The starting design is a nanobody (VHH) that sits against the strands and neighboring loops of a multi-ubiquitin domain-containing protein from Bradyrhizobium, making most of its contacts through CDR2. All structures and outcomes here are model predictions, and experiments might show something different.

Target sequence: MTSQAIEDTEKKPDDHGKDFVEVSIDGKPKSIHRGSYTLPDLKQALGVDASLDLDVIEKDGAFHTIGDNERTTVKEGEKFISHVKKGGSS

Starting nanobody: QVQLQESGGGLVQPGGSLRLSCAASGTIVSLSPMGWYRQAPGKERELVASIYRNDYTIYAESVEGRFTISRDNVKNTLYLQMNSLKPEDTAMYYCRDLRSNSWGQGTQVTVSS

Numbering runs sequentially along each chain, not by an antibody scheme. In the binder's CDR2, Tyr52, Tyr56 and Ile58 gather around the target's Ile57, while Arg53 reaches the target's His83. Pro33 in CDR1 rests on the target's Phe63, and Leu98 in CDR3 on its Gly61. From the framework, Tyr37 and Leu47 meet the target's Asp60, with Tyr37 hydrogen bonding to its backbone.

The first mutant carries R96D, replacing a CDR3 arginine that only grazes the target's Asp60. With the starting design as the running best, R96D sharply lowers predicted affinity. The mutant has no reliable placement on the target. Putting a negative charge near Asp60 may be the cause, though so light a contact hardly explains so large a loss.

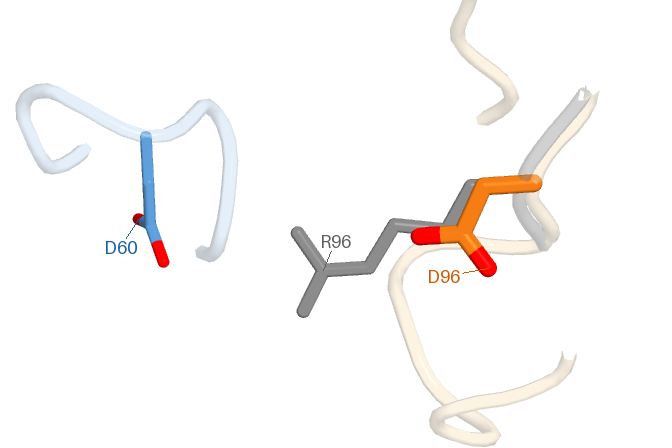
R96D beside the target's Asp60, overlaid on the earlier pose, with the old side chain gray, the new one orange and target residues blue. Dashes in these pictures mark polar contacts in a single prediction; some don't hold up in repeat predictions, and the text doesn't count them.

Y52W and R96K come together. The binder's Tyr52 lies against the target's Ile57 and Ile81 and hydrogen bonds to the backbone of its Gly61, while Arg96 brushes Asp60. Carrying both, the binder forms a predicted interaction far weaker than that of the running best. No dependable pose emerges. Lysine keeps the charge, whereas tryptophan adds bulk and drops the hydroxyl, which casts suspicion on Y52W without isolating it.

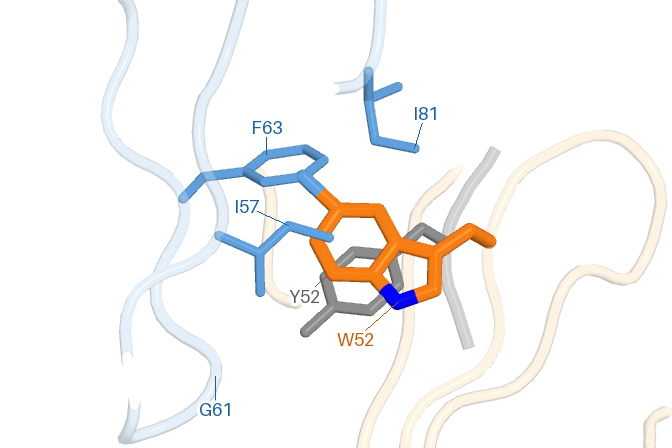
Y52W with the target's Ile57, Gly61, Phe63 and Ile81.

R53P replaces the arginine that leans on the target's His83 and hydrogen bonds to it. Following this substitution, the modeled complex shows impaired binding, and its arrangement becomes uncertain. Proline cannot reach as far as arginine, and its constrained backbone may also distort CDR2.

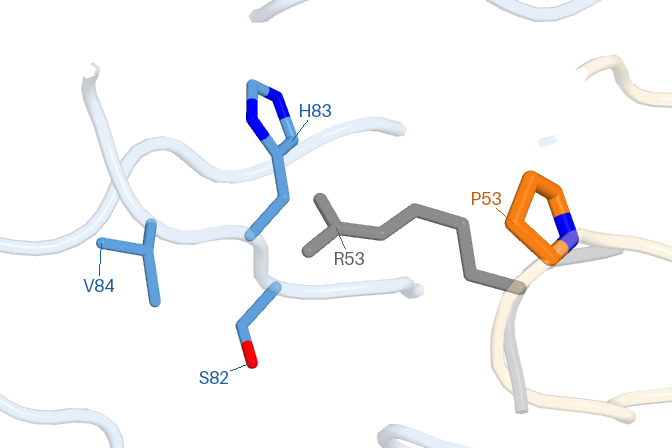
R53P overlaid on the earlier pose, with the target's Ser82, His83 and Val84.

The next mutant pairs P33V with Y52M, changing the proline on the target's Phe63 and the tyrosine at its Ile57, Ile81 and Gly61. Against the target, the pair is predicted to make for a much worse binder. The model cannot place it with confidence. Methionine has neither ring nor hydroxyl, and valine may reshape CDR1, so either could be responsible.

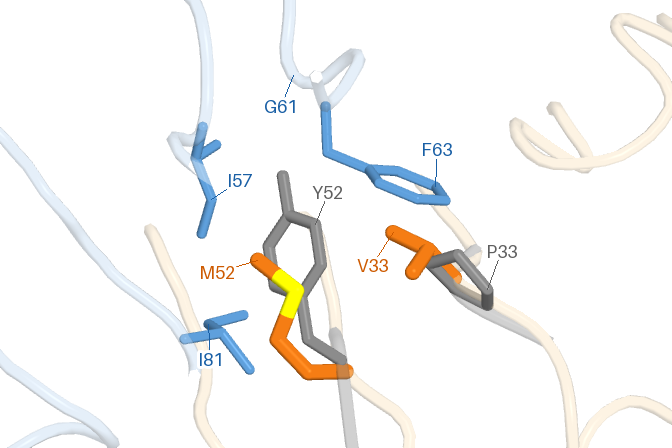
Y52M and P33V overlaid on the earlier pose, with the target's Ile57, Gly61, Phe63 and Ile81.

Y56F removes the hydroxyl from a tyrosine that covers the target's Gly27, Ile57 and Ile81. With it in place, the target is predicted to be engaged about as well as by the running best. Phe56 keeps Gly27 and Ile81 but leaves Ile57, suggesting that neither the hydroxyl nor that contact contributes much. Tyr56 stays.

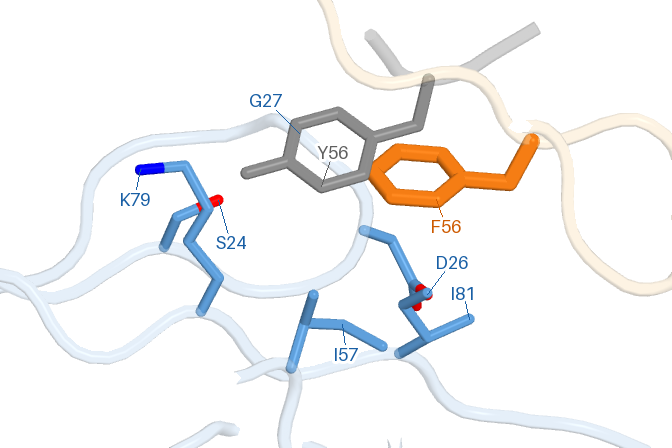
Y56F with the target's Gly27, Ile57, Ile81 and nearby residues.

Y52L alone exchanges the tyrosine that touches the target's Ile57 and Ile81 and bonds to its Gly61 backbone. As modeled, it appears to impair binding severely, leaving no trustworthy pose. Leucine suits isoleucine neighbors chemically, so hydrophobicity alone seems insufficient here. The site probably needs tyrosine's flat ring, its hydrogen bond, or both.

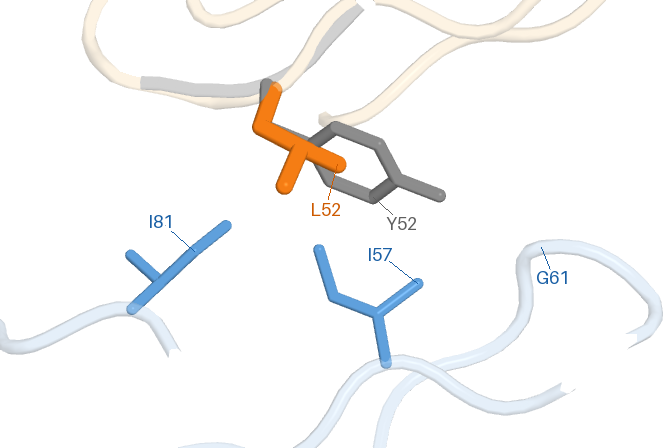
Y52L overlaid on the earlier pose, with the target's Ile57, Gly61 and Ile81.

R53Y and I58L change the arginine at the target's His83 and the isoleucine against its Ile57 and Lys79. With the running best as the baseline, the pair raises predicted affinity. Tyr53 gives up the hydrogen bond but lies against both Phe63 and His83 of the target, while Leu58 keeps the isoleucine's partners. The added aromatic contact is a plausible source of the gain, although the two effects are not separated. Both substitutions are carried forward in the new running best.

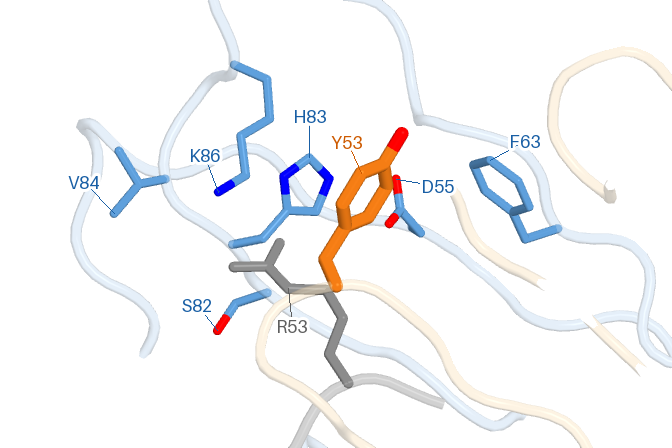
R53Y with the target's Phe63, His83 and surrounding residues.

Y53P takes that new ring away from the target's Phe63 and His83. Carrying it, the binder is expected to interact far more weakly than the running best does. The model finds no convincing way to seat it. Proline has now fared badly here twice, probably because it offers little surface and restricts the loop.

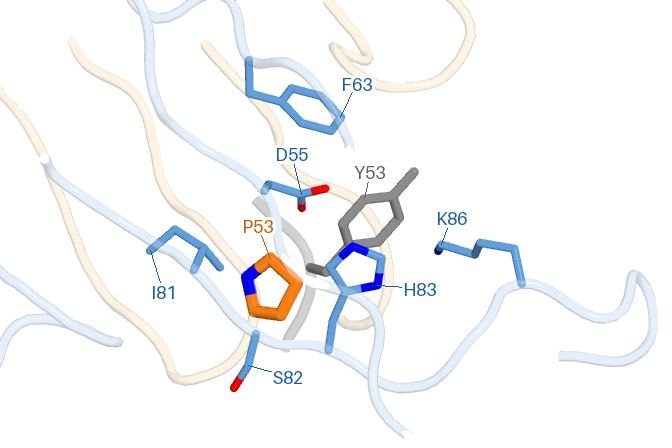
Y53P with the target's Phe63, His83 and their neighbors.

P33S alters the CDR1 proline resting on the target's Phe63. Following P33S, the computed complex shows impaired binding. Ser33 still touches Phe63, so the loss is not a matter of a missing partner. A small polar side chain is likely a poorer match for the phenyl ring, and the loop may miss proline's rigidity.

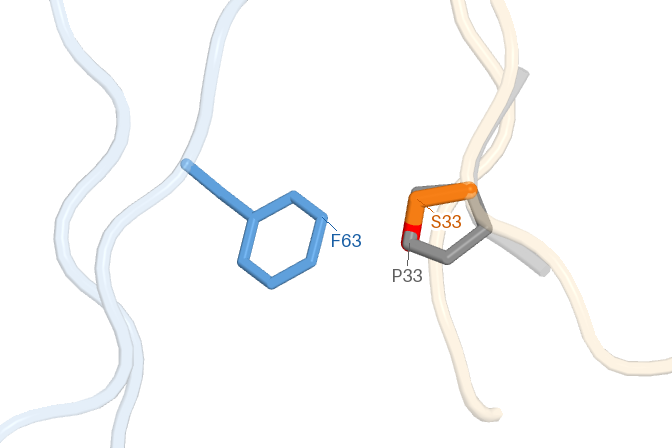
P33S next to the target's Phe63.

L98S changes a CDR3 leucine that, in the running best, also contacts the target's Phe63. The prediction is that it makes for a much worse binder. Ser98 remains against Phe63, while elsewhere the binder's Tyr56 loses the target's Ile57. As at position 33, serine probably shields the ring poorly, and the distant change suggests a small shift in how the binder sits.

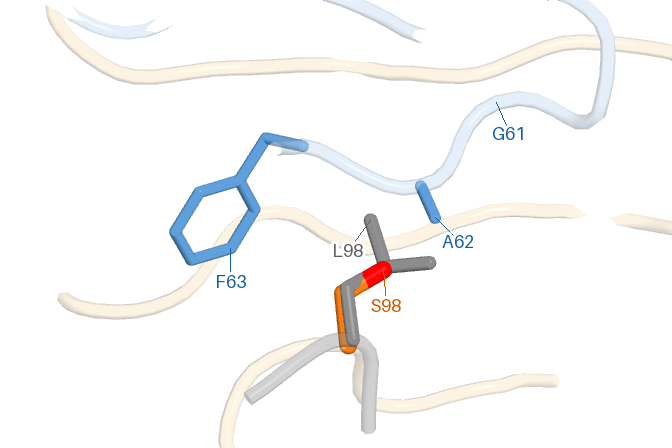
L98S with the target's Gly61, Ala62 and Phe63.

Y52P comes with L58I. Tyr52 contacts the target's Ile57, Ile81 and Gly61, and Leu58 its Ile57 and Lys79. With both substitutions in place, the target is engaged far worse in the model than by the running best, and the pose is unresolved. Isoleucine at 58 was compatible with the starting pose, so replacing Tyr52 is the likelier cause.

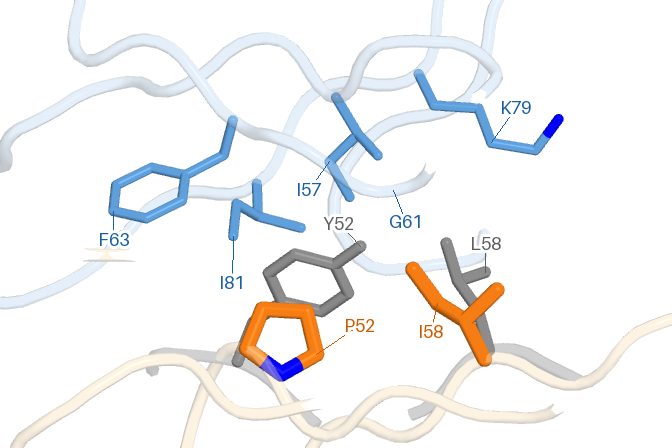
Y52P and L58I overlaid on the earlier pose, with the target's Ile57, Gly61, Lys79 and Ile81.

Y52I puts a branched side chain in place of the tyrosine spanning the target's Ile57, Ile81 and Gly61 backbone. What is modeled is a large impairment of binding, again without a credible placement. Like leucine, isoleucine can neither form the side-chain hydrogen bond nor reproduce the ring's shape, which supports the same reading.

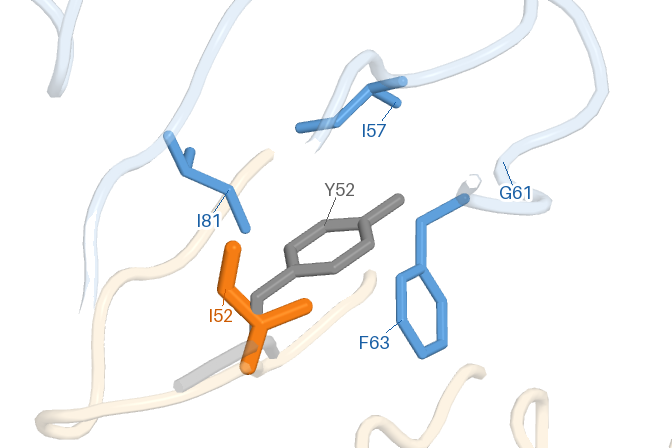
Y52I overlaid on the earlier pose, with the target's Ile57, Gly61, Phe63 and Ile81.

N54D and Y56W alter an asparagine that just reaches the target's Ser82 and a tyrosine now contacting its Asp26, Gly27, Ile57 and Ile81. Relative to the running best, they greatly lower predicted affinity. Asp54 has no persistent partner, while Trp56 keeps all of the tyrosine's. The contacts alone do not explain the drop. Repulsion between Asp54 and the target's Asp26 is possible, as is crowding by the larger ring.

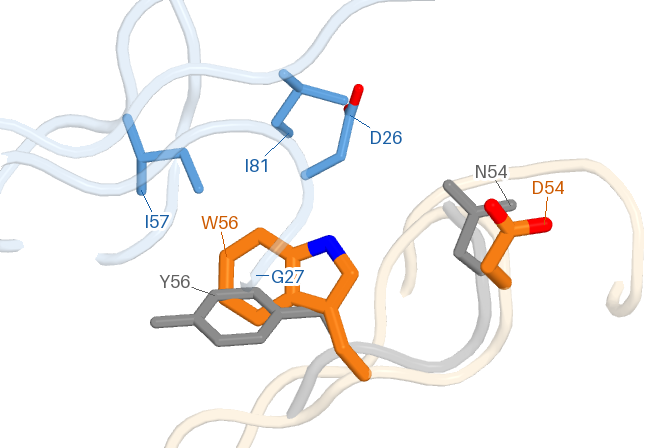
Y56W and N54D, with the earlier binder overlaid on the new pose, beside the target's Asp26, Gly27, Ile57 and Ile81.

Y52T and Y53Q replace adjacent tyrosines, the first at the target's Ile57, Ile81 and Gly61, the second at its Phe63 and His83. Carrying them, the binder forms a much weaker modeled interaction than the running best. Its position on the target is no longer well defined. Losing both rings probably strips away much of the packing, and threonine's hydroxyl is likely too close to the main chain to stand in for tyrosine's.

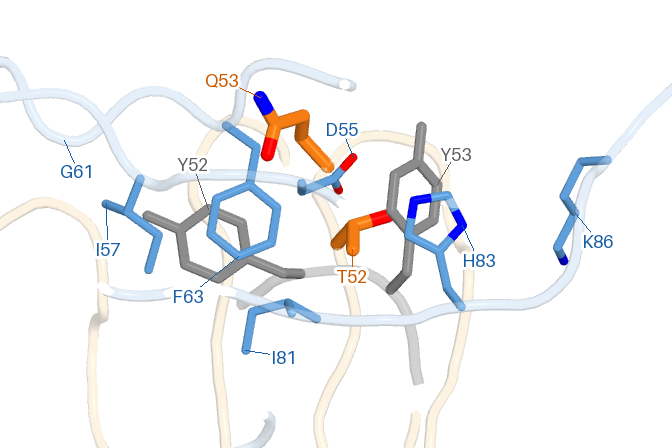
Y52T and Y53Q with the target's Ile57, Gly61, Phe63, Ile81 and His83.

Y53W enlarges the ring that lies against the target's Phe63 and His83. Following this substitution, the complex shows improved predicted binding. Trp53 retains both partners and adds the target's Asp55 and Ile81. The broader indole seems to cover a patch that tyrosine only partly spans. This mutant becomes the running best.

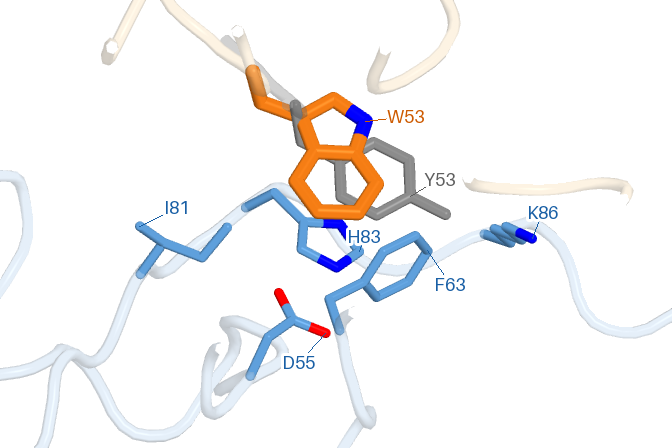
Y53W with the target's Asp55, Phe63, Ile81, His83 and Lys86.

L58I and R99N change the leucine against the target's Ile57 and Lys79 and a CDR3 arginine that skims its Phe63 and Lys86. Together they make for an essentially unchanged binder in the prediction. Ile58 keeps Ile57 but loses Lys79, and Asn99 hydrogen bonds to Lys86. The two effects may both be small or may cancel. Neither substitution is kept.

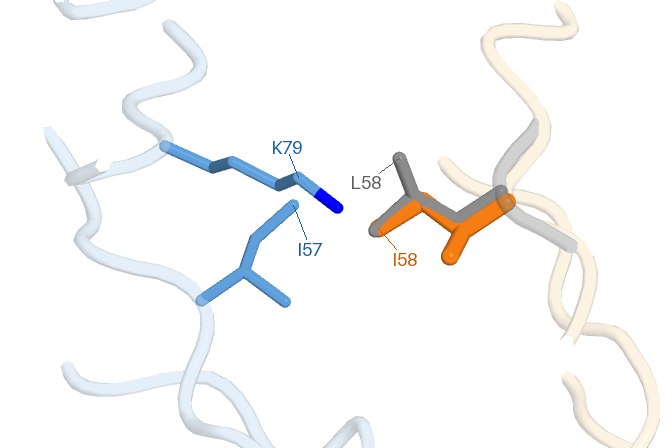
L58I with the target's Ile57 and Lys79.

N54R replaces the asparagine in marginal contact with the target's Ser82. With it in place, the target is predicted to be engaged better than by the running best. Arg54 forms a salt bridge with the target's Asp26 and a hydrogen bond to Ser82, while the binder's Tyr56 gives up its own contact with Asp26. A long, positive side chain appears to suit this acidic spot, which also fits the earlier result with aspartate. N54R joins the running best.

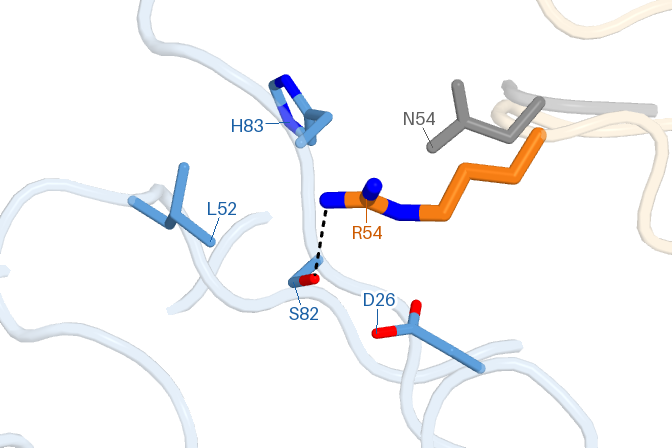
N54R with the target's Asp26, Leu52, Ser82 and His83.

Y56V shrinks the residue covering the target's Gly27, Ile57 and Ile81. As modeled, it appears to leave binding about where it was. Val56 touches the target's Asp26 and Ile81 instead. Tyrosine, phenylalanine and valine all contact Ile81, so modest hydrophobic cover there may be enough. The running best retains Tyr56.

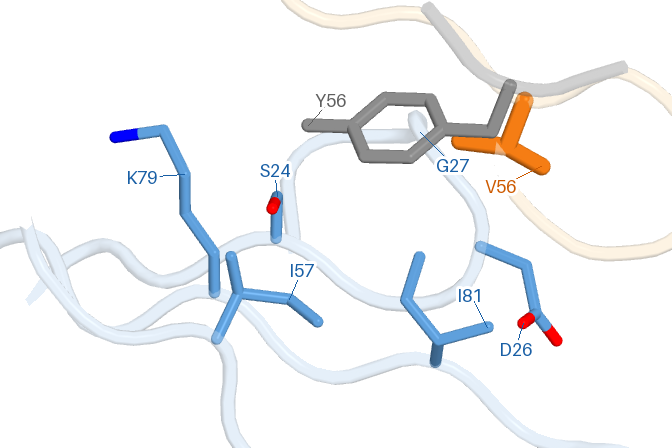
Y56V with the target's Asp26, Gly27, Ile57, Ile81 and nearby residues.

W53Y returns a tyrosine to the place where tryptophan spans the target's Asp55, Phe63, Ile81 and His83. With the running best as the baseline, it lowers predicted affinity. Tyr53 holds only Ile81 and His83. The reversal supports the inference that the larger ring's coverage matters, even with Arg54 present, and Trp53 stays.

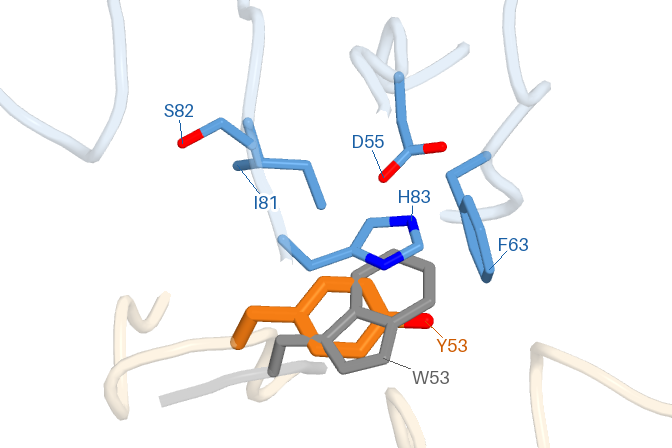
W53Y with the target's Asp55, Phe63, Ile81, Ser82 and His83.

The best design overall carries R53W, N54R and I58L. It is predicted to bind far better than the starting design, and its interface is modeled with confidence.

Final nanobody: QVQLQESGGGLVQPGGSLRLSCAASGTIVSLSPMGWYRQAPGKERELVASIYWRDYTLYAESVEGRFTISRDNVKNTLYLQMNSLKPEDTAMYYCRDLRSNSWGQGTQVTVSS

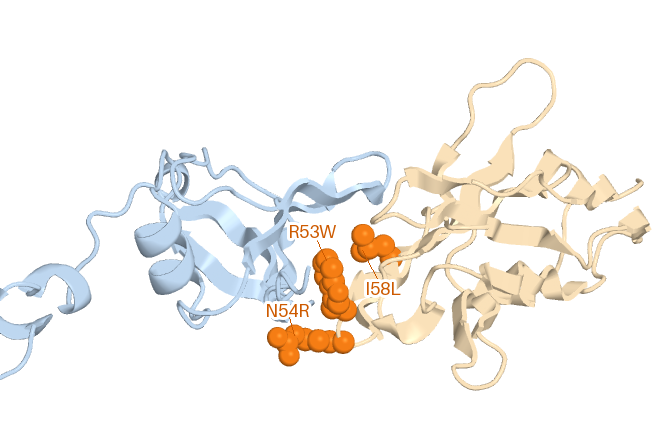
The whole final complex, with the target pale blue, the binder pale orange and side chains that differ from the start as orange spheres.

The predictions favor a binder that covers the target's Ile57, Phe63 and Ile81 with hydrophobic side chains and adds polar contacts around them. CDR2 carries most of this. They favor tyrosine at 52, against both isoleucines and bonded to the target's Gly61 backbone, since every mutant lacking it fares far worse. Position 53 does best with tryptophan, reaching from Phe63 to His83, and position 54 with arginine, paired with the target's Asp26 and Ser82. The binder's Pro33 and Leu98 supply nonpolar cover for Phe63.

There is more freedom at 56, where phenylalanine and valine match tyrosine, and apparently at 58, where leucine and isoleucine both fit. The binder's Arg99 ends up near the like-charged Lys86 of the target, but asparagine there, tried only alongside L58I, brings no net gain. The framework's Tyr37 and Leu47 keep their contacts with the target's Asp60 and remain untested. The predictions argue against replacing Tyr52, and against proline at 53, serine at 33 or 98, and aspartate at 96. Aspartate at 54 and tryptophan at 56 also call for caution, though they were only tried together.